# Fitting a Minibinder to Serotonin N-Acetyltransferase

The target is serotonin N-acetyltransferase from Trichoplax: MEPIHVQGLYKAIIRQITEEDFDIVCQTEQKSFPEGEPASAKQLRDRFNAAKELFLVFVIDGEVIGHICGTRSNDDLLTFQSMYEHIPGGKYLCIHSVCIHEKFQRKGIASVMVNHYTAYIKQNFPDIVLINLVAHDYLISFYEKVGFQCVGSSSVNFGKLPWYNIQMKLQ

The starting design is a 77-residue minibinder: MTEDELIEYYREILRRMGGDPNKPVPSYIDPNASEENIVNALKYEMANNAEKYGKSPQEAIRIVERALEKLRRKRAQ

Folding the sequences together gives this model.
């Protein structure tokens, strides 16, 4: 994939995950969420193996600094089944994590990463008609600024903070 | 659900998973949350750790659901 520029200071590459990336991706996942929310290394491995083309890493100066992990489903809302199962040929994309290494947070990089990921999906998977994710209320405005819409409380609510279904329709 | 019910529920889940039934409830699970929230948190916990018990995530989720049925039957007595 071609390099992109973030805020005039960063030259970044977004590409599919490789085996060499796996350990740092697991570390970034664990550090990005409160206890009980991150995907396990096993779950990330299963998604890597099943849907590598939907599992992208974000690289600055040869260093993996973030990732977006997705799988396909037959459900137009994220469910417990779609959190743990990739359905080849499914028309709905589930984003499970949007993670940036702590050193690079709060620099406007997350919006660039999400925008390039959704563009990549549109370009390469025209059969995908909808992107689903769940997020806490304080992230709703972030996702709305990058083209998603909050459509209500999630059926997969757990933990101390509520989760909301957040969607982007693809045409 | 009460805190005592949560402890019993988790013990039953661990028994069905083949784990140590005396393992403490994970601290991030809020006993004051709604029953639906607690059940969802336990589905997530057990599915994410299912491999430790030789189980699939789907098996772990079914075990959580079955243990809930047992708890609800006990309440009805």
């Amino acid at each position: 994939m071609e390099p992109i520029h973030v805020q005039g200071l960063y030259k970044a590459i977004i590409r599919q995950i490789t085996e060499e990336d796996f350990d740092i991706v697991c570390q970034t996942e664990q550090k990005s969420f409160p206890e009980g929310e991150p995907a396990s290394a096993k779950q990330l491995r299963d998604r890597f193996n099943a849907a590598k083309e939907l599992f992208l890493v974000f690289v600055i100066d040869g260093e993996v600094i973030g990732h977006i992990c997705g799988t396909r489903s037959n459900d137009d809302l994220l469910t417990f089944q779609s959190m743990y199962e990739h359905i080849p040929g499914g028309k709905y994309l589930c984003i499970h994590s949007v993670c940036i290494h702590e050193k690079f947070q709060r620099k406007g990089i997350a919006s660039v990463m999400v925008n390039h990921y959704t563009a990549y999906i549109k370009q390469n998977f025209p059969d995908i008609v909808l992107i689903n994710l769940v997020a806490h209320d304080y992230l709703i405005s972030f996702y709305e600024k990058v083209g998603f819409q909050c459509v209500g409380s999630s059926s997969v609510n757990f933990g101390k903070l509520p989760w909301y279904n957040i969607q982007m329709k693809l045409q | 659900m009460t805190e005592d019910e949560l402890i019993e529920y988790y013990r039953e889940i661990l028994r069905r998973m083949g784990g140590d039934p005396n393992k403490p409830v994970p601290s991030y699970i809020d006993p004051n949350a709604s029953e639906e929230n607690i059940v969802n948190a336990l589905k997530y916990e057990m599915a994410n750790n299912a491999e430790k018990y030789g189980k699939s995530p789907q098996e772990a989720i079914r075990i959580v659901e079955r243990a809930l049925e047992k708890l609800r039957r006990k309440r009805a007595q």

The site on the target consists largely of two loops, Glu35 to Ser40 and Ser155 to Pro162, together with helical residues that include Phe80, Met83 and Tyr84. All structures and effects on binding described here are computed, not measured. Each step alters the working design, the best sequence found so far, and is judged against it.

## The binder's loop and second helix

Step 1 makes the replacements Tyr28Asp/Glu51Lys, in the binder's loop and second helix respectively. The starting design has no reliable placement on the target, so none of its residues can be assigned contacts. With this pair, predicted binding gets worse. The variant also lacks a dependable pose, and the loss of the ring cannot be separated from the changes in charge.

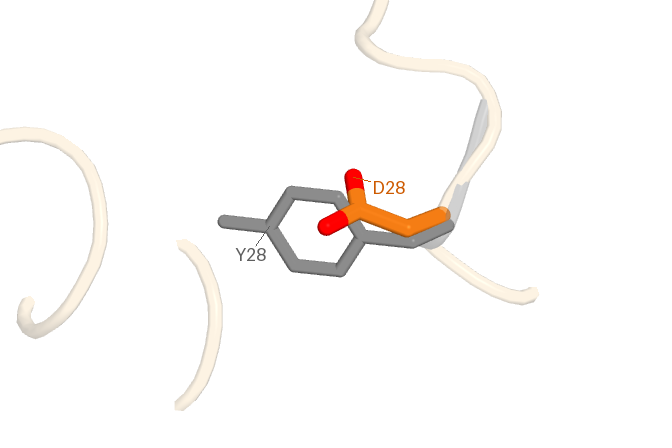
Tyr28Asp, with the old binder laid onto the new pose; close-ups show old side chains in gray, new ones in orange and target residues in blue, though none is near enough here. Throughout, dashed lines are the polar contacts of just the one model drawn; the text goes by what most predictions agree on, which may be fewer bonds.

Step 2, Asn37Leu, exchanges a polar amide in the second helix for a hydrocarbon of similar size. The predicted effect on binding is unfavorable. Leucine's side chain cannot form hydrogen bonds, which may matter, but the placement is too uncertain to tell.

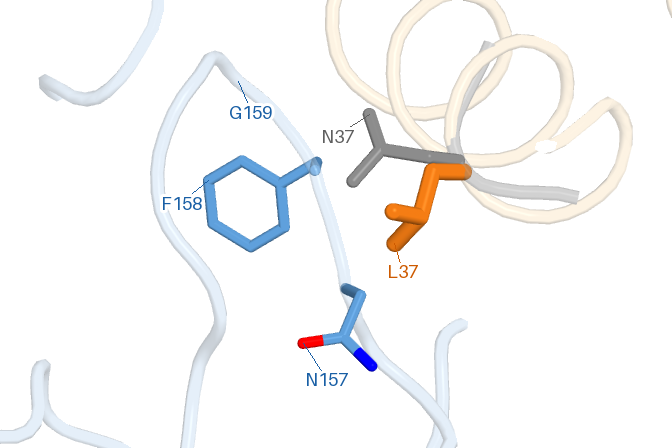
Asn37Leu, with target Asn157, Phe158 and Gly159.

Step 3, Tyr44Lys, puts a flexible, charged chain in place of a ring two turns farther along. In this variant, the modelled association is weaker than in the working design. No trustworthy pose emerges, although lost aromatic surface is a plausible cause.

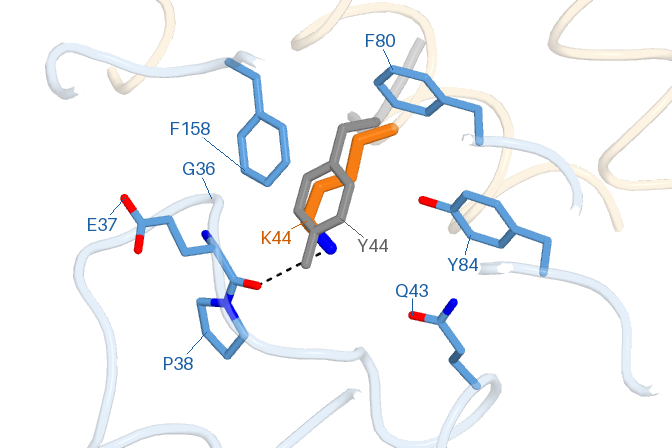
Tyr44Lys, with target residues including Glu37, Phe80, Tyr84 and Phe158.

Step 4, Asn40Asp/Tyr44Ala, turns an amide on the same helix into an acid and trims the ring to a methyl group. The pair is predicted to destabilize the complex. The pose remains uncertain, and either replacement could be responsible.

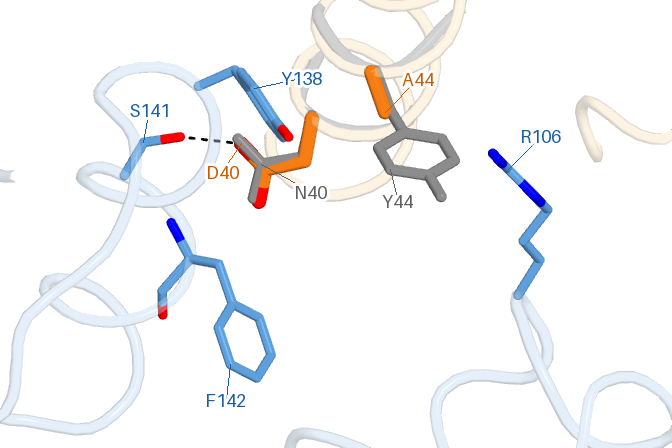
Asn40Asp/Tyr44Ala, with the old binder laid onto the new pose, beside target Arg106, Tyr138, Ser141 and Phe142.

Step 5, Asn40Thr, changes that amide alone, to a shorter, branched alcohol. Computed against the working design, the result is negative for binding. Threonine may lack the reach or hydrogen-bonding pattern of asparagine, but there are no reliable contacts to confirm this.

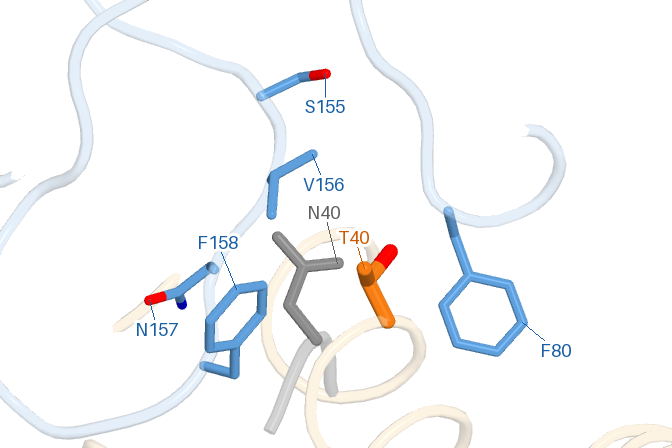
Asn40Thr, with target Phe80 and Ser155 through Phe158.

Step 6, Tyr44Trp/Asn48His, enlarges one ring and adds another a turn away. Predicted binding stays about where it was, and the pair is not kept. This variant does, however, adopt a defined pose. Binder Trp44 lies against target Thr79, Phe80, Met83, Tyr84 and Ser155 through Phe158, and hydrogen-bonds to the Ser155 backbone. Binder His48 touches target Gly36, Glu37 and Phe158 and bonds to the Gly36 backbone. Extensive contacts evidently do not guarantee an improvement.

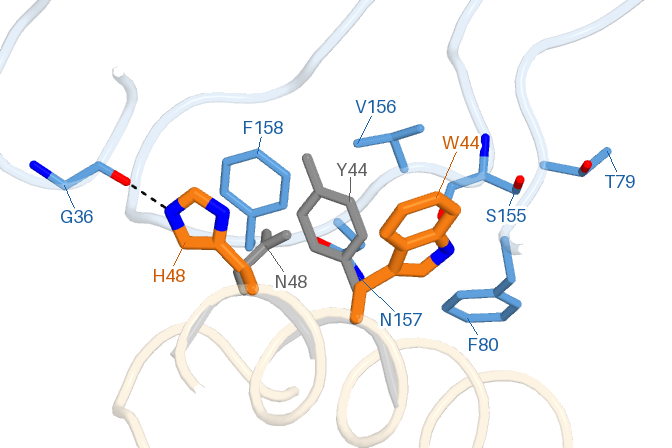
Tyr44Trp/Asn48His, with the old binder laid onto the new pose, among target residues including Gly36, Phe80, Ser155 and Phe158.

Step 7, Tyr28Gln/Ala47Gly, replaces the loop's ring with an amide and removes a methyl group from the second helix. The computed effect on binding is unfavorable, so the starting sequence remains the working design. With the pose unresolved, lost aromatic packing and glycine's tendency to loosen helices are both possible reasons.

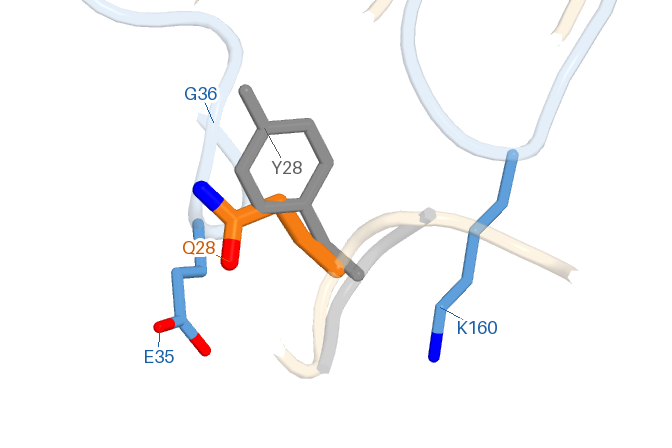
Tyr28Gln, with target Glu35, Gly36 and Lys160.

Step 8, Tyr28Trp, gives the same loop position a larger ring system. The variant is predicted to bind more strongly and becomes the working design. It has a well-defined pose, with binder Trp28 resting on target Glu35, Gly36, Phe158 and Gly159. The broad indole probably helps by spanning both target loops, whose glycines let a flat ring approach the backbone closely.

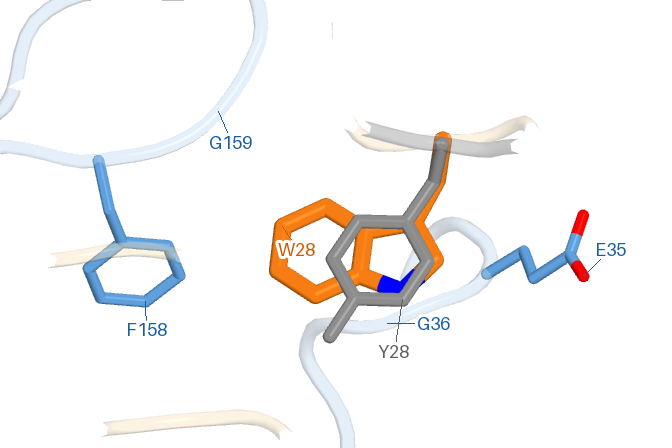
Tyr28Trp, with target Glu35, Gly36, Phe158 and Gly159.

## Around target Phe158 and Tyr84

Step 9 is Asn40Ser. In the working design, binder Asn40 touches target Phe80 and hydrogen-bonds to the backbone of target Ser155 and Asn157. The replacement is predicted to destabilize the complex greatly, and the defined pose is lost. An amide can both donate and accept hydrogen bonds at a reach that serine cannot match, which would also account for the earlier threonine result.

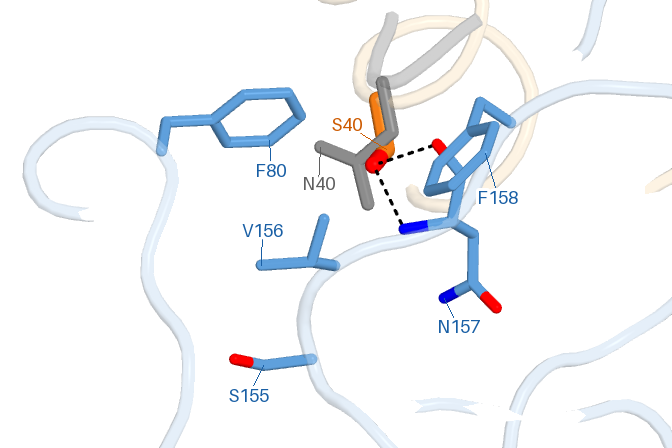
Asn40Ser, with target residues including Phe80, Ser155 and Asn157.

Step 10, Ile61Val, shortens a third-helix side chain that leans on target Tyr84. The computed comparison is essentially flat for binding, and isoleucine stays. Valine makes no lasting target contact, while binder Asn48 gains packing and a hydrogen bond with target Ser40. The lost contact may be minor, or the gains may offset it.

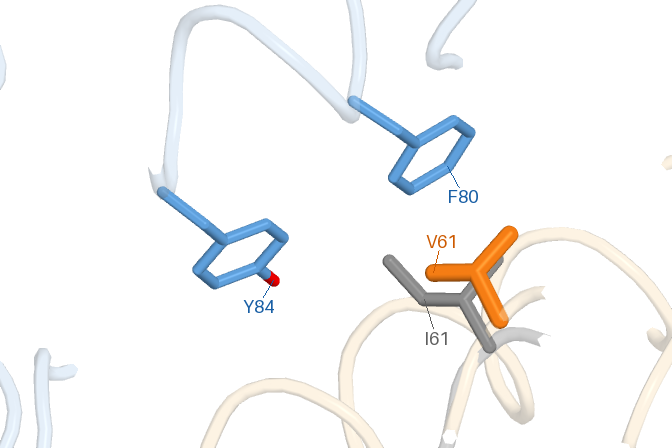
Ile61Val, with target Phe80 and Tyr84.

Step 11 is Asn37Arg/Ala41Ser, on adjacent turns of the second helix. Binder Asn37 contacts target Phe158 and bonds to the Gly159 backbone, while binder Ala41 only grazes those residues. With this pair, predicted binding gets much better, and both replacements are carried forward.

Binder Arg37 lies along target Asn157 and Phe158 and hydrogen-bonds to the backbone of Phe158, Gly159 and Leu161. Binder Ser41 also bonds to the backbone of target Gly159. Elsewhere, binder Asn40 gains packing with target Asn157, and binder Asn48 with target Ser40. Loops often leave backbone carbonyls exposed, which probably suits these new hydrogen-bond donors, but neither replacement can be credited separately.

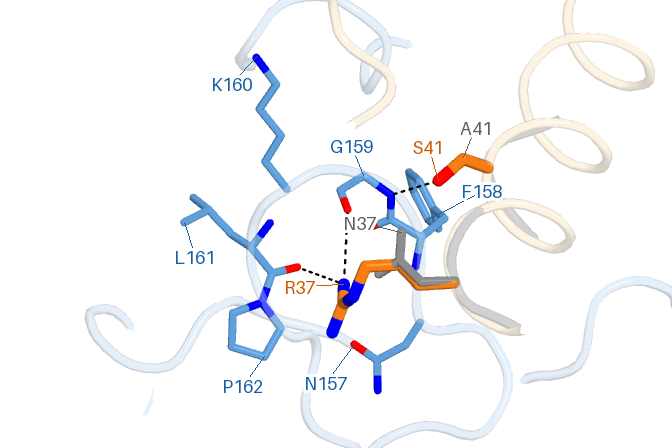
Asn37Arg/Ala41Ser, with target Asn157 through Pro162.

Step 12, Ile29Val, trims a binder loop residue that just brushes target Lys160. The predicted effect on binding is negligible, and the working design is unchanged. Valine has no persistent partner on the target, although binder Arg37 adds a hydrogen bond to target Asn157. Position 29 appears peripheral.

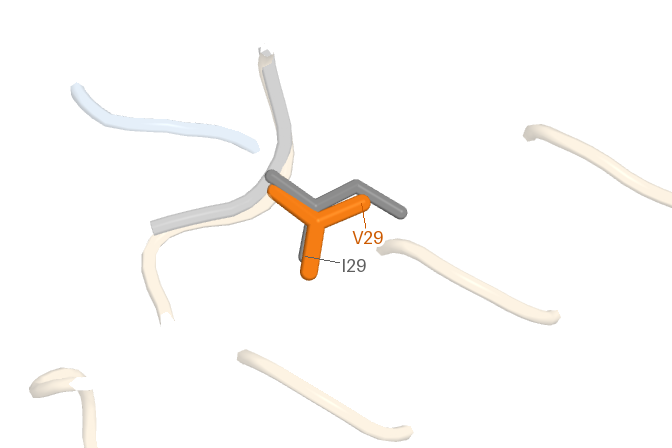
Ile29Val, with no target residue close enough to draw.

Step 13, Ser41Met, replaces the hydroxyl that bonds to the backbone of target Gly159 with a long, nonpolar chain. In this variant, the modelled association is far weaker than in the working design. The binder can no longer be placed reliably. Since alanine and serine both allow a defined pose, crowding probably adds to the loss of the hydrogen bond.

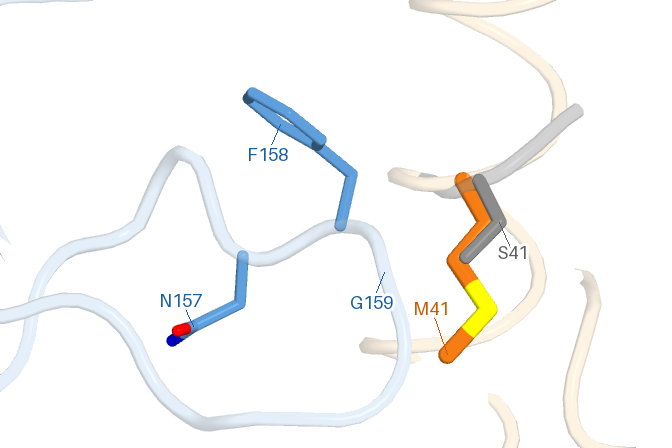
Ser41Met, with target Asn157, Phe158 and Gly159.

## From the target's Gly36 loop to its Phe80 helix

Step 14 is Tyr44His. Binder Tyr44 sits among target Glu37, Met83, Tyr84 and Phe158 and bonds to the Glu37 backbone. The replacement is predicted to destabilize the complex and is set aside. Histidine hydrogen-bonds to target Tyr84 and the Gly36 backbone but keeps its packing only with Phe158, and contacts of binder Asp30 and Arg37 also change. The new polar bonds apparently do not make up for a smaller ring in these largely hydrophobic surroundings.

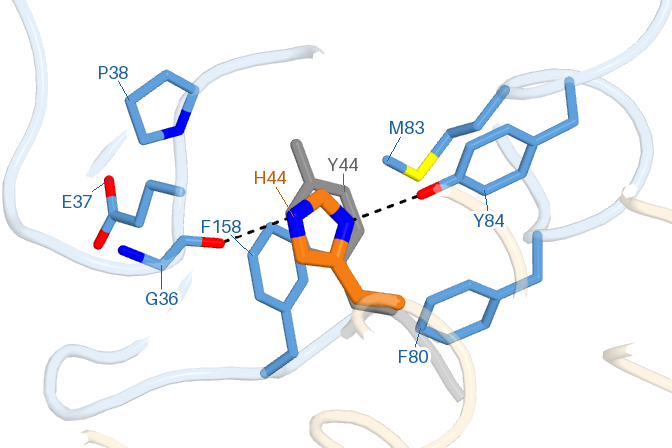
Tyr44His, with target residues including Gly36, Glu37, Met83, Tyr84 and Phe158.

Step 15, Trp28Glu/Pro57Val, changes the indole that spans the target loops and a third-helix proline that rests on target Tyr84. Computed against the working design, the result is strongly negative for binding. Binder Val57 still meets target Tyr84, but binder Glu28 merely skims target Lys160. Among other shifts, binder Arg37 loses its packing with target Phe158, and binder Asn48 its bond to the backbone of target Pro38. Losing the indole is the likelier cause, perhaps worsened by repulsion from target Glu35, though the valine cannot be excluded.

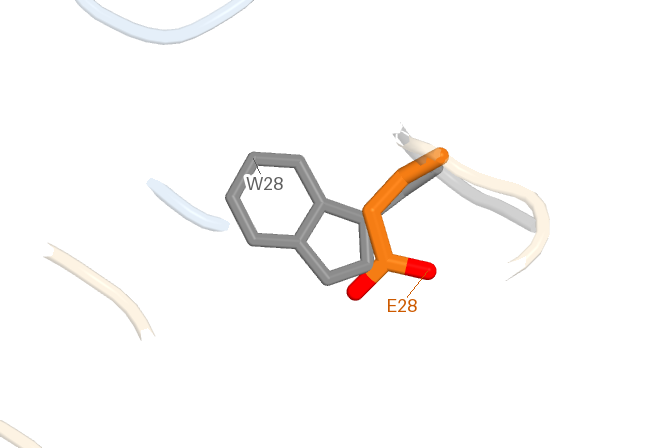
Trp28Glu, with the old binder laid onto the new pose and no target residue near enough to show.

Step 16, Ala47Leu, enlarges a second-helix side chain that touches target Tyr84. Predicted binding gets much better, and the replacement is kept. Leucine settles against target Phe80 instead, while binder Gln58 gains contact with target Tyr84 and binder Asp30 loses contact with target Lys160. The larger hydrocarbon probably covers this aromatic patch more fully than a methyl group can.

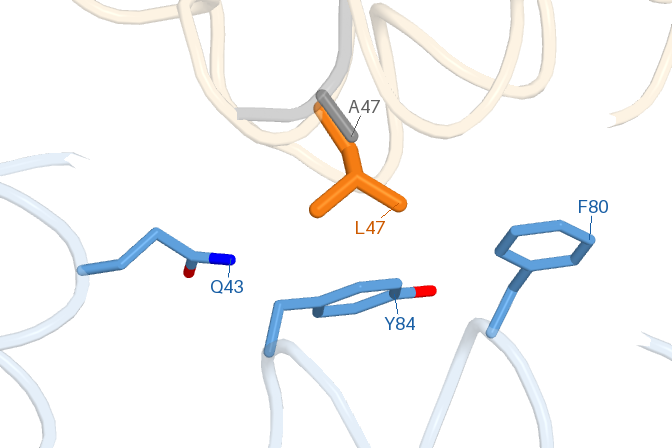
Ala47Leu, with target Gln43, Phe80 and Tyr84.

## The interface as a whole

The best design overall carries Tyr28Trp/Asn37Arg/Ala41Ser/Ala47Leu. Its interface is modelled with confidence, and it is predicted to bind far better than the start.

Its sequence is: MTEDELIEYYREILRRMGGDPNKPVPSWIDPNASEERIVNSLKYEMLNNAEKYGKSPQEAIRIVERALEKLRRKRAQ

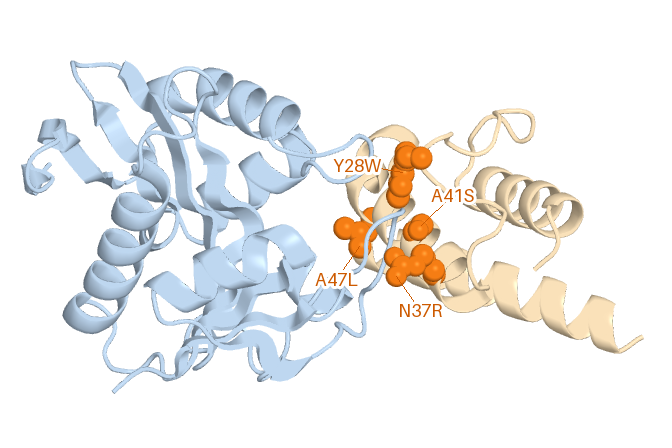
The whole final complex, with the target in pale blue, the binder in pale orange and side chains that differ from the start as orange spheres.

The predictions favor a binder that offers hydrogen bonds to the target's loop backbones. The second helix supplies them: binder Arg37, Asn40 and Ser41 engage the target between Ser155 and Leu161, while binder Asn48 engages target Pro38 and Ser40. Position 40 appears to need its amide and position 41 a small side chain, and the benefit of Arg37 and Ser41 is supported only as a pair.

They also favor broad packing around those bonds, with tryptophan at binder position 28 across both target loops, a large aromatic ring at 44 against target Met83 and Phe158, and leucine at 47 against target Phe80. Binder Pro57, Gln58 and Ile61 border target Tyr84, and trimming isoleucine to valine at 29 or 61 makes little difference. The replacements to avoid, on these predictions, are leucine at 37, short alcohols at 40, bulk at 41, lysine or histidine at 44 and, on the evidence of paired changes, acids or glutamine at 28.